# Design review of a minibinder against LptE

The target was the LPS-assembly lipoprotein LptE from Acidobacteriota.

Target sequence: MKTRLLAVLASLSLGGLSACGYHLVGTGAGNLPSHLAKLYVAPLVNQTGRAELDQRLSEELSQEWLRRGRFQLVGSAEEADAVLSGTLVAVNVTPVQFDAQGRATQYQLLVVADMKLADRTGDKPKELWHEPRLSRTVTYEVDASAVDYFDRELEAIERLSREFARAVVVSVLEGF

Starting binder sequence: RAEEIIQEYQEFKEETQESHNEIYRALRRALRRTRNPQLRRQYRQEARQEVQRQQEALDRKYLIMMGLLALA

Predicted complex (target, then binder):
């Protein structure tokens, strides 16, 4: 098959964790420990100039964990068996398409976060999972002749926040 | 140099984001203080127009930045 370009793209999925599957299955290591029942989703530390996005992402994280039903969400780290925490390191909105008058008609919204999950049941915190540059993008269109940037951006942020939360939860559950 | 061109754009972008944040907060405050549907629609329209205007200015800065970088 001459489509080895697709194989190169698949290798970017970092199948190394998949290659370590025998170690995880054979040792039991990498499974989400069953004693972790209570999760605290800490407010994200916001290193960006985008106010309130950290709160929205944290809310969507909590909602996605609730949808999955794996954890009981609690209100503080002191009550929790595990703590999900992170830092919002970049938020970029970039125009990617323009009309003949030089007005943007399409934008790309990018979020980059450093996310961690720690087991807090022992004497000292133990890192269970870490994604130092988890990123997600969405694109959205605007009608340059209509005043709709505000509404379209809000819709894009909501969509991205759900996709981000889903990506975090899937990565945590599959990273074991 | 390229870093200076990018940094000037990034500073303008950050100022624009701060202004958008202020507009969002002002809109939320206005909407909480008023139940009149016509006034609520007017406040939202004013916020939309200002956010759009500021975004168009930021996009022009982006195009200028890209043009300057292409000349380098």
């Amino acid at each position: 098959m001459k489509t080895r370009l697709l194989a190169v793209l698949a290798s970017l999925s970092l199948g190394g964790l998949s290659a370590c599957g025998y170690h995880l299955v054979g040792t039991g290591a990498g499974n989400l420990p069953s004693h972790l029942a209570k999760l605290y989703v800490a407010p994200l530390v916001n290193q960006t100039g985008r106010a309130e996005l950290d709160q929205r992402l944290s809310e969507e994280l909590s909602q996605e964990w609730l949808r999955r039903g794996r954890f009981q969400l609690v209100g503080s780290a002191e009550e929790a068996d595990a703590v999900l925490s992170g830092t919002l390191v970049a938020v970029n909105v970039t125009p990617v398409q323009f009309d003949a008058q030089g007005r943007a008609t399409q934008y790309q919204l990018l979020v980059v976060a450093d996310m961690k999950l720690a087991d807090r049941t022992g004497d000292k915190p133990k890192e269970l999972w870490h994604e130092p540059r988890l990123s997600r993008t969405v694109t959205y269109e605007v009608d340059a002749s209509a005043v709709d940037y505000f509404d379209r951006e809000l819709e894009a942020i909501e969509r991205l926040s759900r996709e981000f939360a889903r990506a975090v939860v899937v990565s945590v559950l599959e990273g074991f | 140099r390229a870093e200076e061109i990018i940094q000037e754009y990034q500073e303008f972008k950050e100022e624009t984001q701060e202004s958008h944040n202020e507009i969002y907060r002002a809109l939320r405050r206005a909407l909480r203080r008023t139940r009149n549907p016509q006034l609520r629609r007017q406040y939202r329209q004013e916020a939309r127009q200002e956010v759009q205007r500021q975004q168009e200015a930021l996009d022009r800065k982006y195009l200028i930045m890209m043009g300057l970088l292409a000349l380098a």

All structures were computer models, and every effect on binding was predicted from them rather than measured.

## Binder helix 2 along the target's strands and Phe150 region

Round 1 made the mutation p.Tyr62Glu in binder helix 2, where the tyrosine had rested on the target's strand residues Thr94 and Pro95. The prediction was that, if this change were made, the binder would bind far worse. No reliable bound arrangement emerged, and Tyr62 stayed. A charged carboxylate was probably a poor substitute for a broad ring lying against proline and threonine.

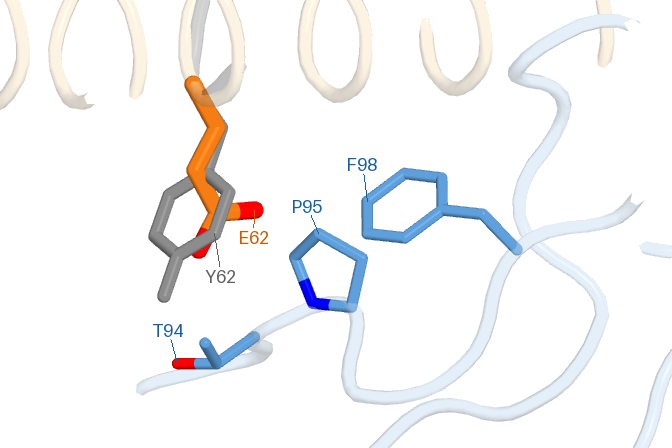
The p.Tyr62Glu variant is laid onto the earlier pose, with the old side chain gray, the new one orange and target Thr94, Pro95 and Phe98 blue. These views use one predicted model apiece and draw its polar contacts as dashes; only those that persist from model to model count as bonds in the text.

Round 2 tried p.Arg44Tyr, replacing a helix 2 arginine that had no consistent contact with the target. Predicted binding with the mutation worsened, so Arg44 was kept. The variant could not be placed with confidence, and the contacts did not explain the loss.

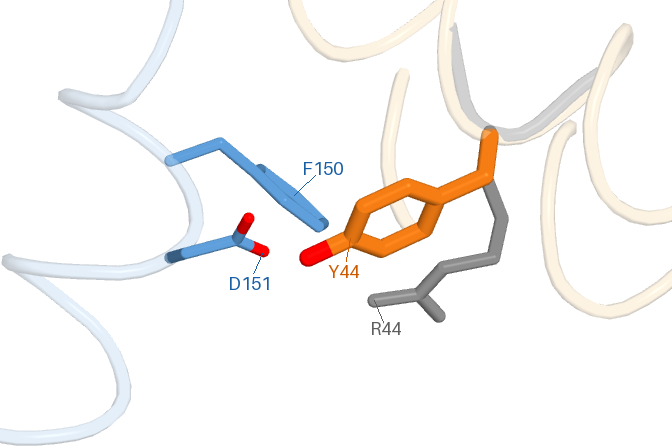
The p.Arg44Tyr variant is laid onto the earlier pose beside target Phe150 and Asp151.

Round 3 introduced p.Gln52Tyr in helix 2. The glutamine had touched target Val147 and hydrogen-bonded to the backbone of target Tyr149. In the models, the mutation seemed favorable to binding, and it was carried forward. Tyr52 lay against target Ser145, Ala146 and Tyr149 and hydrogen-bonded to the Ser145 backbone. Binder Val51 lost its packing with target Tyr149, as did binder Gln55 with target Tyr107, but the ring's wider coverage of the loop plausibly outweighed this.

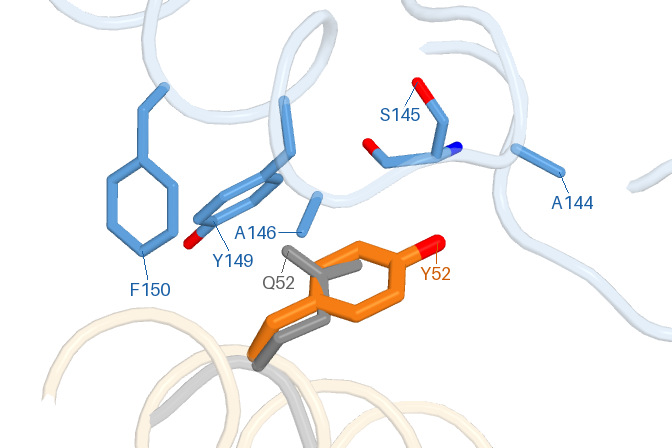
For p.Gln52Tyr, the old binder is laid onto the new pose near target Ser145, Ala146 and Tyr149.

Round 4 tested p.Arg48Tyr, one helical turn away, where the arginine had leaned on target Phe150. The binder with this mutation was predicted to underperform the best design so far by a wide margin, and it was set aside. It had no dependable pose. A rigid ring may have been unable to fit where a flexible chain had.

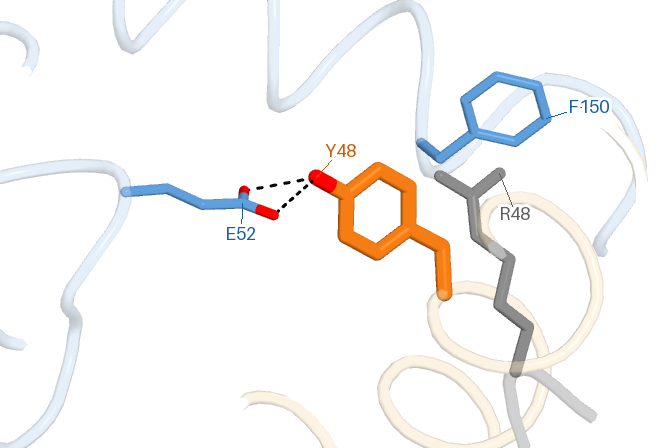
The p.Arg48Tyr site is shown with target Glu52 and Phe150.

## Polar side chains facing the target's Gly49 loop and strands

Round 5 made p.Asn21Tyr in helix 1, where the asparagine had sat against target Gly49. Predicted affinity was greatly diminished versus the best design so far, and Asn21 remained. The models gave no trustworthy placement. Because glycine lets a partner come close to the backbone, there may have been too little room for tyrosine.

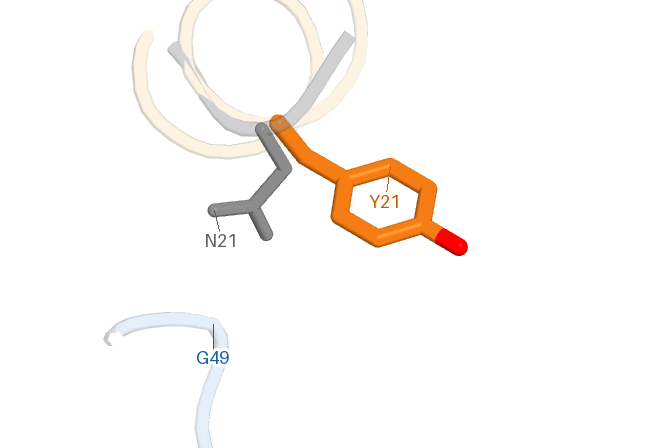
The p.Asn21Tyr variant is laid onto the earlier pose next to target Gly49.

Round 6 tried p.Asp59Ala in helix 2. The aspartate had packed against target Pro95 and Tyr107 and formed a hydrogen bond with the latter. Upon this mutation, the complex was expected to form far less readily, and the change was dropped. No convincing pose was found. Alanine cannot accept a hydrogen bond from the tyrosine hydroxyl and fills less space, either of which could have mattered.

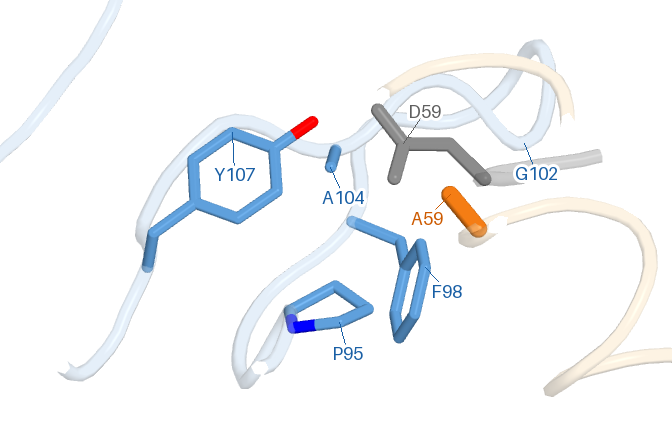
The p.Asp59Ala site is shown among target Pro95, Phe98 and Tyr107.

Round 7 introduced p.Lys13Val in helix 1, removing a lysine that had hydrogen-bonded to target Asn92. If valine took its place, the binder was predicted to bind worse, so Lys13 was retained. Val13 only grazed Asn92, and the binder shifted. Its Tyr52 gained contact with target Phe150, while its Gln55 met target Tyr107 and hydrogen-bonded to the backbone of target Val93. These gains apparently did not make up for losing lysine's reach and polar tip.

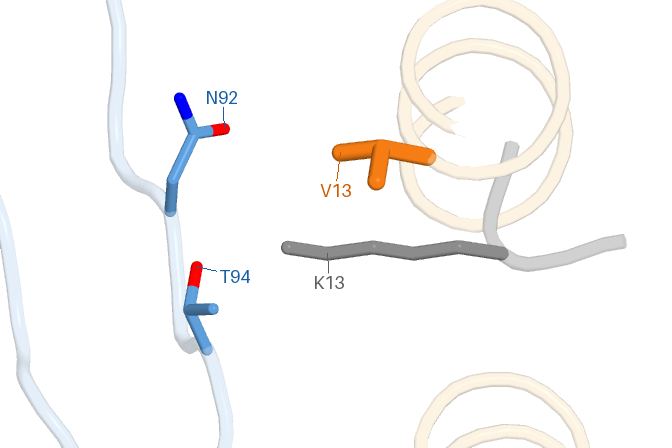
The p.Lys13Val site is shown opposite target Asn92 and Thr94.

Round 8 tested p.Asp59Lys, again replacing the aspartate that had touched target Pro95 and hydrogen-bonded to target Tyr107. Computed binding with lysine worsened sharply, and Asp59 stayed. This variant also lacked a reliable pose. The results for both a small nonpolar residue and a long positive one suggested that the site favored a compact hydrogen-bond acceptor.

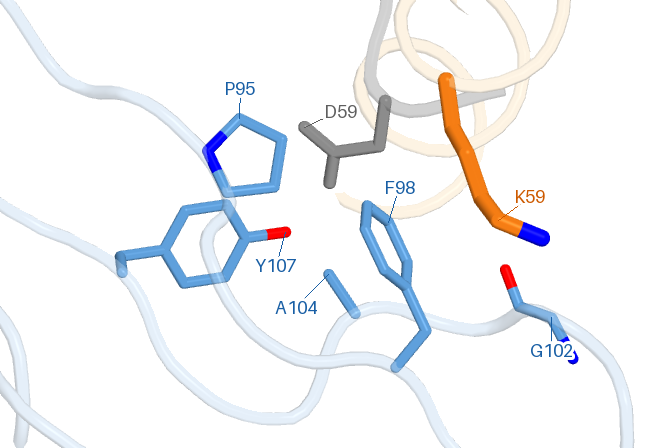
The p.Asp59Lys site is shown with target Pro95, Phe98 and Tyr107.

## The target's Phe150 and nearby acidic residues

Round 9 made p.Arg48Gln, changing the helix 2 arginine that had rested on target Phe150. Placed in the best design so far, the mutation appeared favorable to predicted binding and was adopted. Gln48 hydrogen-bonded to the backbone of target Ala146, Val147, Tyr149 and Phe150, and nestled against Asp148, Tyr149 and Phe150. An amide can both donate and accept hydrogen bonds, which probably suited this backbone better than the bulkier arginine or tyrosine.

Elsewhere, binder Arg44 now touched target Phe150 and formed a salt bridge with target Asp151. Binder Lys13 gained a hydrogen bond to the backbone of target Val91, while binder Tyr52 stopped packing against target Ser145.

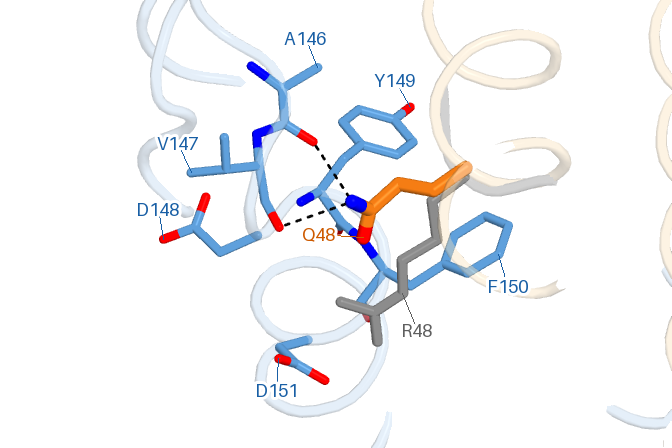
For p.Arg48Gln, the old binder is laid onto the new pose beside target residues Ala146 through Asp151.

Round 10 tried p.Arg28His in helix 1, where the arginine had formed a salt bridge with target Glu52. The binder with histidine roughly matched the best design so far in predicted binding, and the mutation was not taken up. His28 made no lasting target contact, while a salt bridge appeared between binder Glu56 and target Arg103. Either the original bridge contributed little or the new one compensated for it.

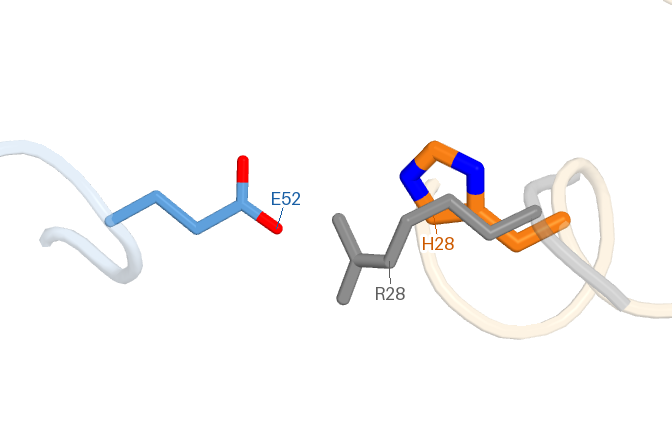
The p.Arg28His site is shown with target Glu52.

Round 11 introduced p.Tyr24Arg in helix 1, replacing a ring that had lain against target Phe150. Modelled affinity improved over the best design so far, and the mutation was kept. Arg24 preserved the Phe150 contact and formed a salt bridge with target Glu153, while binder Tyr52 gained packing with target Tyr107. Arginine likely suited this target helix because it could lie along the aromatic ring while offering a positive charge to the nearby carboxylate.

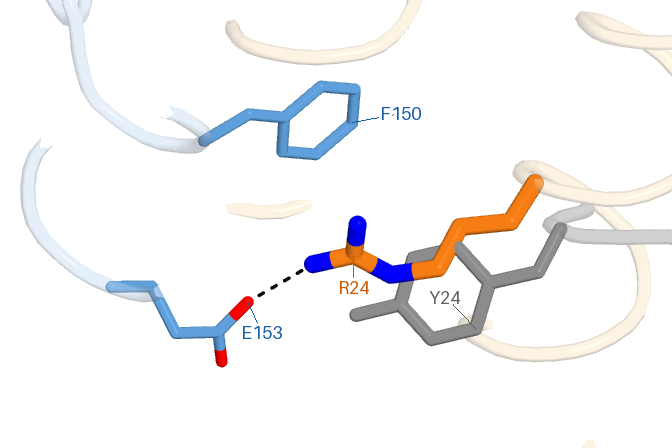
The p.Tyr24Arg site is shown beside target Phe150 and Glu153.

## The target's Tyr107 region and the flanks of Phe150

Round 12 tested p.Gln55Ile in helix 2, where the glutamine was by then in contact with target Tyr107 again. Upon this mutation, the complex was predicted to form much less readily, so Gln55 stayed. No credible bound arrangement was obtained. Isoleucine branches close to the backbone and lacks a polar tip, so either shape or polarity might have been responsible.

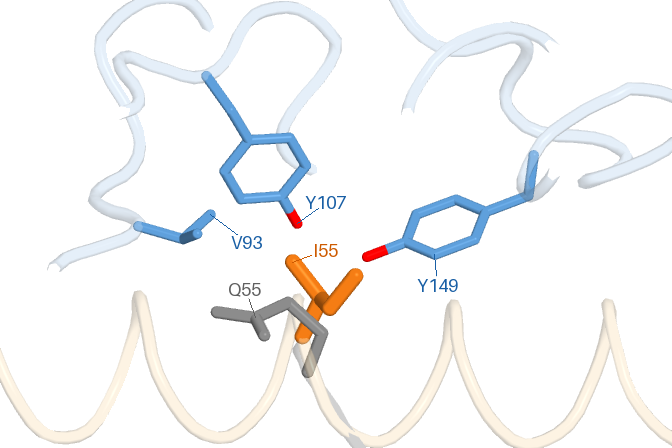
The p.Gln55Ile variant is laid onto the earlier pose near target Val93, Tyr107 and Tyr149.

Round 13 made p.Tyr62Gln, replacing the helix 2 ring that had covered target Thr94 and Pro95. If glutamine stood there, the binder was expected to bind far worse, and the tyrosine was retained. Gln62 scarcely reached either residue. Binder Leu63 lost contact with target Phe98, and binder Lys13 lost its hydrogen bond to the backbone of target Val91. Binder Gln45 picked up contact with target Val147, but binder Arg24 came close to the similarly charged target Arg50. Since neutral glutamine fared badly as glutamate had, the missing ring was a likelier cause than charge alone.

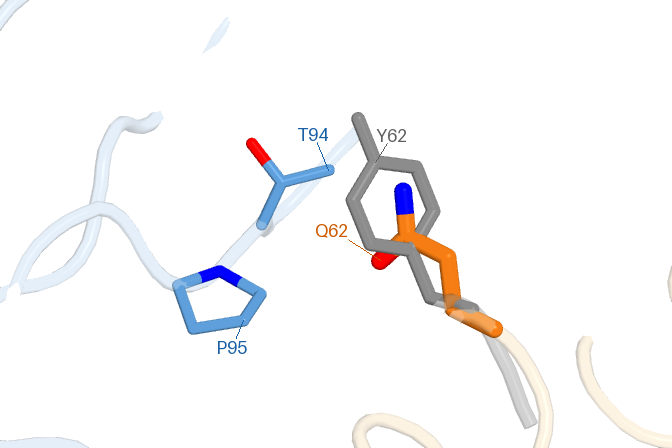
The p.Tyr62Gln site is shown with target Thr94 and Pro95.

Round 14 combined p.Phe12Ala in helix 1 with p.Glu56Gln in helix 2. The phenylalanine had made no persistent target contact, and the glutamate had rested against target Arg103. Predicted binding with the pair improved, and both were carried forward. Ala12 likewise had no regular partner, Gln56 still touched Arg103, and binder Arg28 lost its salt bridge with target Glu52. These contacts did not explain the gain, and neither mutation was tested alone.

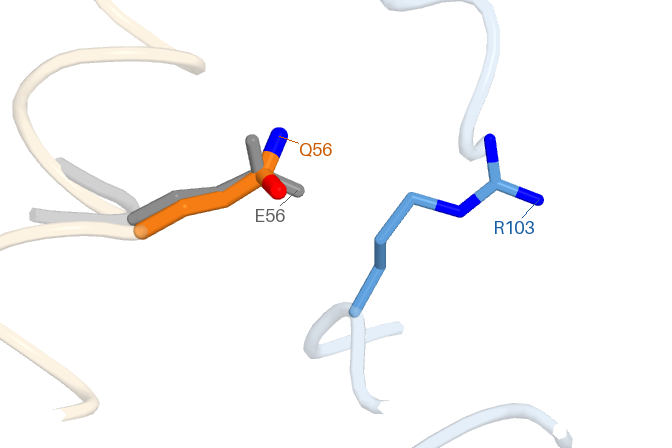
The p.Glu56Gln site is shown next to target Arg103.

Round 15 paired p.Arg24Ala in helix 1 with p.Ala47Gly in helix 2. Both old residues had touched target Phe150, and the arginine had also formed the salt bridge with target Glu153. Together, the mutations seemed strongly unfavorable to computed binding, and neither was kept. Ala24 had no stable target contact, Gly47 only brushed Phe150, and binder Gln48 lost its hydrogen bond to the backbone of target Ala146. Uncovering Phe150, removing the salt bridge and loosening the helix with glycine could all have contributed, but the effects of the mutations could not be separated.

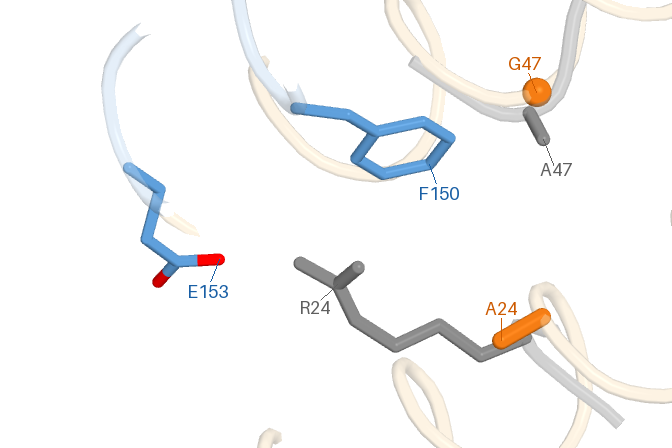
The p.Arg24Ala and p.Ala47Gly sites are shown with target Phe150 and Glu153.

## The whole interface

The best design overall came from round 14 and carried p.Phe12Ala, p.Tyr24Arg, p.Arg48Gln, p.Gln52Tyr and p.Glu56Gln. It was predicted to bind far better than the starting design, and its interface was modelled with confidence.

Final binder sequence: RAEEIIQEYQEAKEETQESHNEIRRALRRALRRTRNPQLRRQYRQEAQQEVYRQQQALDRKYLIMMGLLALA

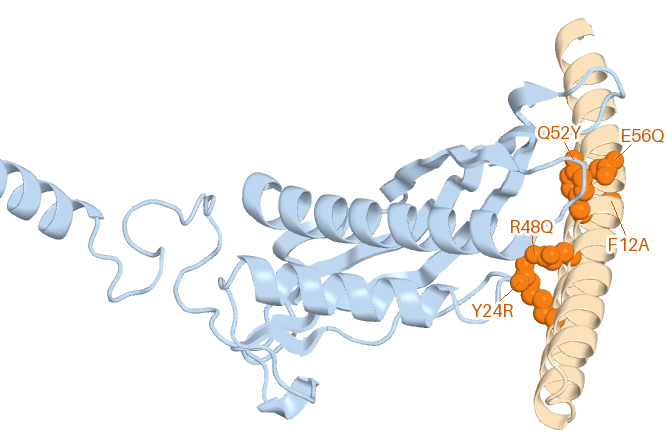
The final complex is shown with the target pale blue, the binder pale orange and the side chains that differ from the start as orange spheres.

Around target Phe150 and the preceding loop, the predictions favored close packing combined with polar contacts. On the binder, this meant an amide at position 48 to bond with the target backbone, a tyrosine at 52 to cover the loop, and an arginine at 24 to reach both Phe150 and Glu153. Binder Leu27, Arg44, Ala47 and Val51 completed the packing around Phe150, with Arg44 also pairing with target Asp151.

Along the target's strands, the predictions favored an aromatic ring at binder position 62 over Thr94 and Pro95. They also preferred a short hydrogen-bond acceptor at 59 and a glutamine at 55, both against target Tyr107, and a long donor at 13 reaching target Val91 and Asn92. Beside target Gly49, the small polar asparagine was preferred at binder position 21.

The binder changes that the predictions argued against were tyrosine at 21, 44 or 48, valine at 13, isoleucine at 55, alanine or lysine at 59, loss of the ring at 62, and trimming 24 and 47 together. The salt bridge from binder Arg28 to target Glu52, by contrast, appeared dispensable in the models.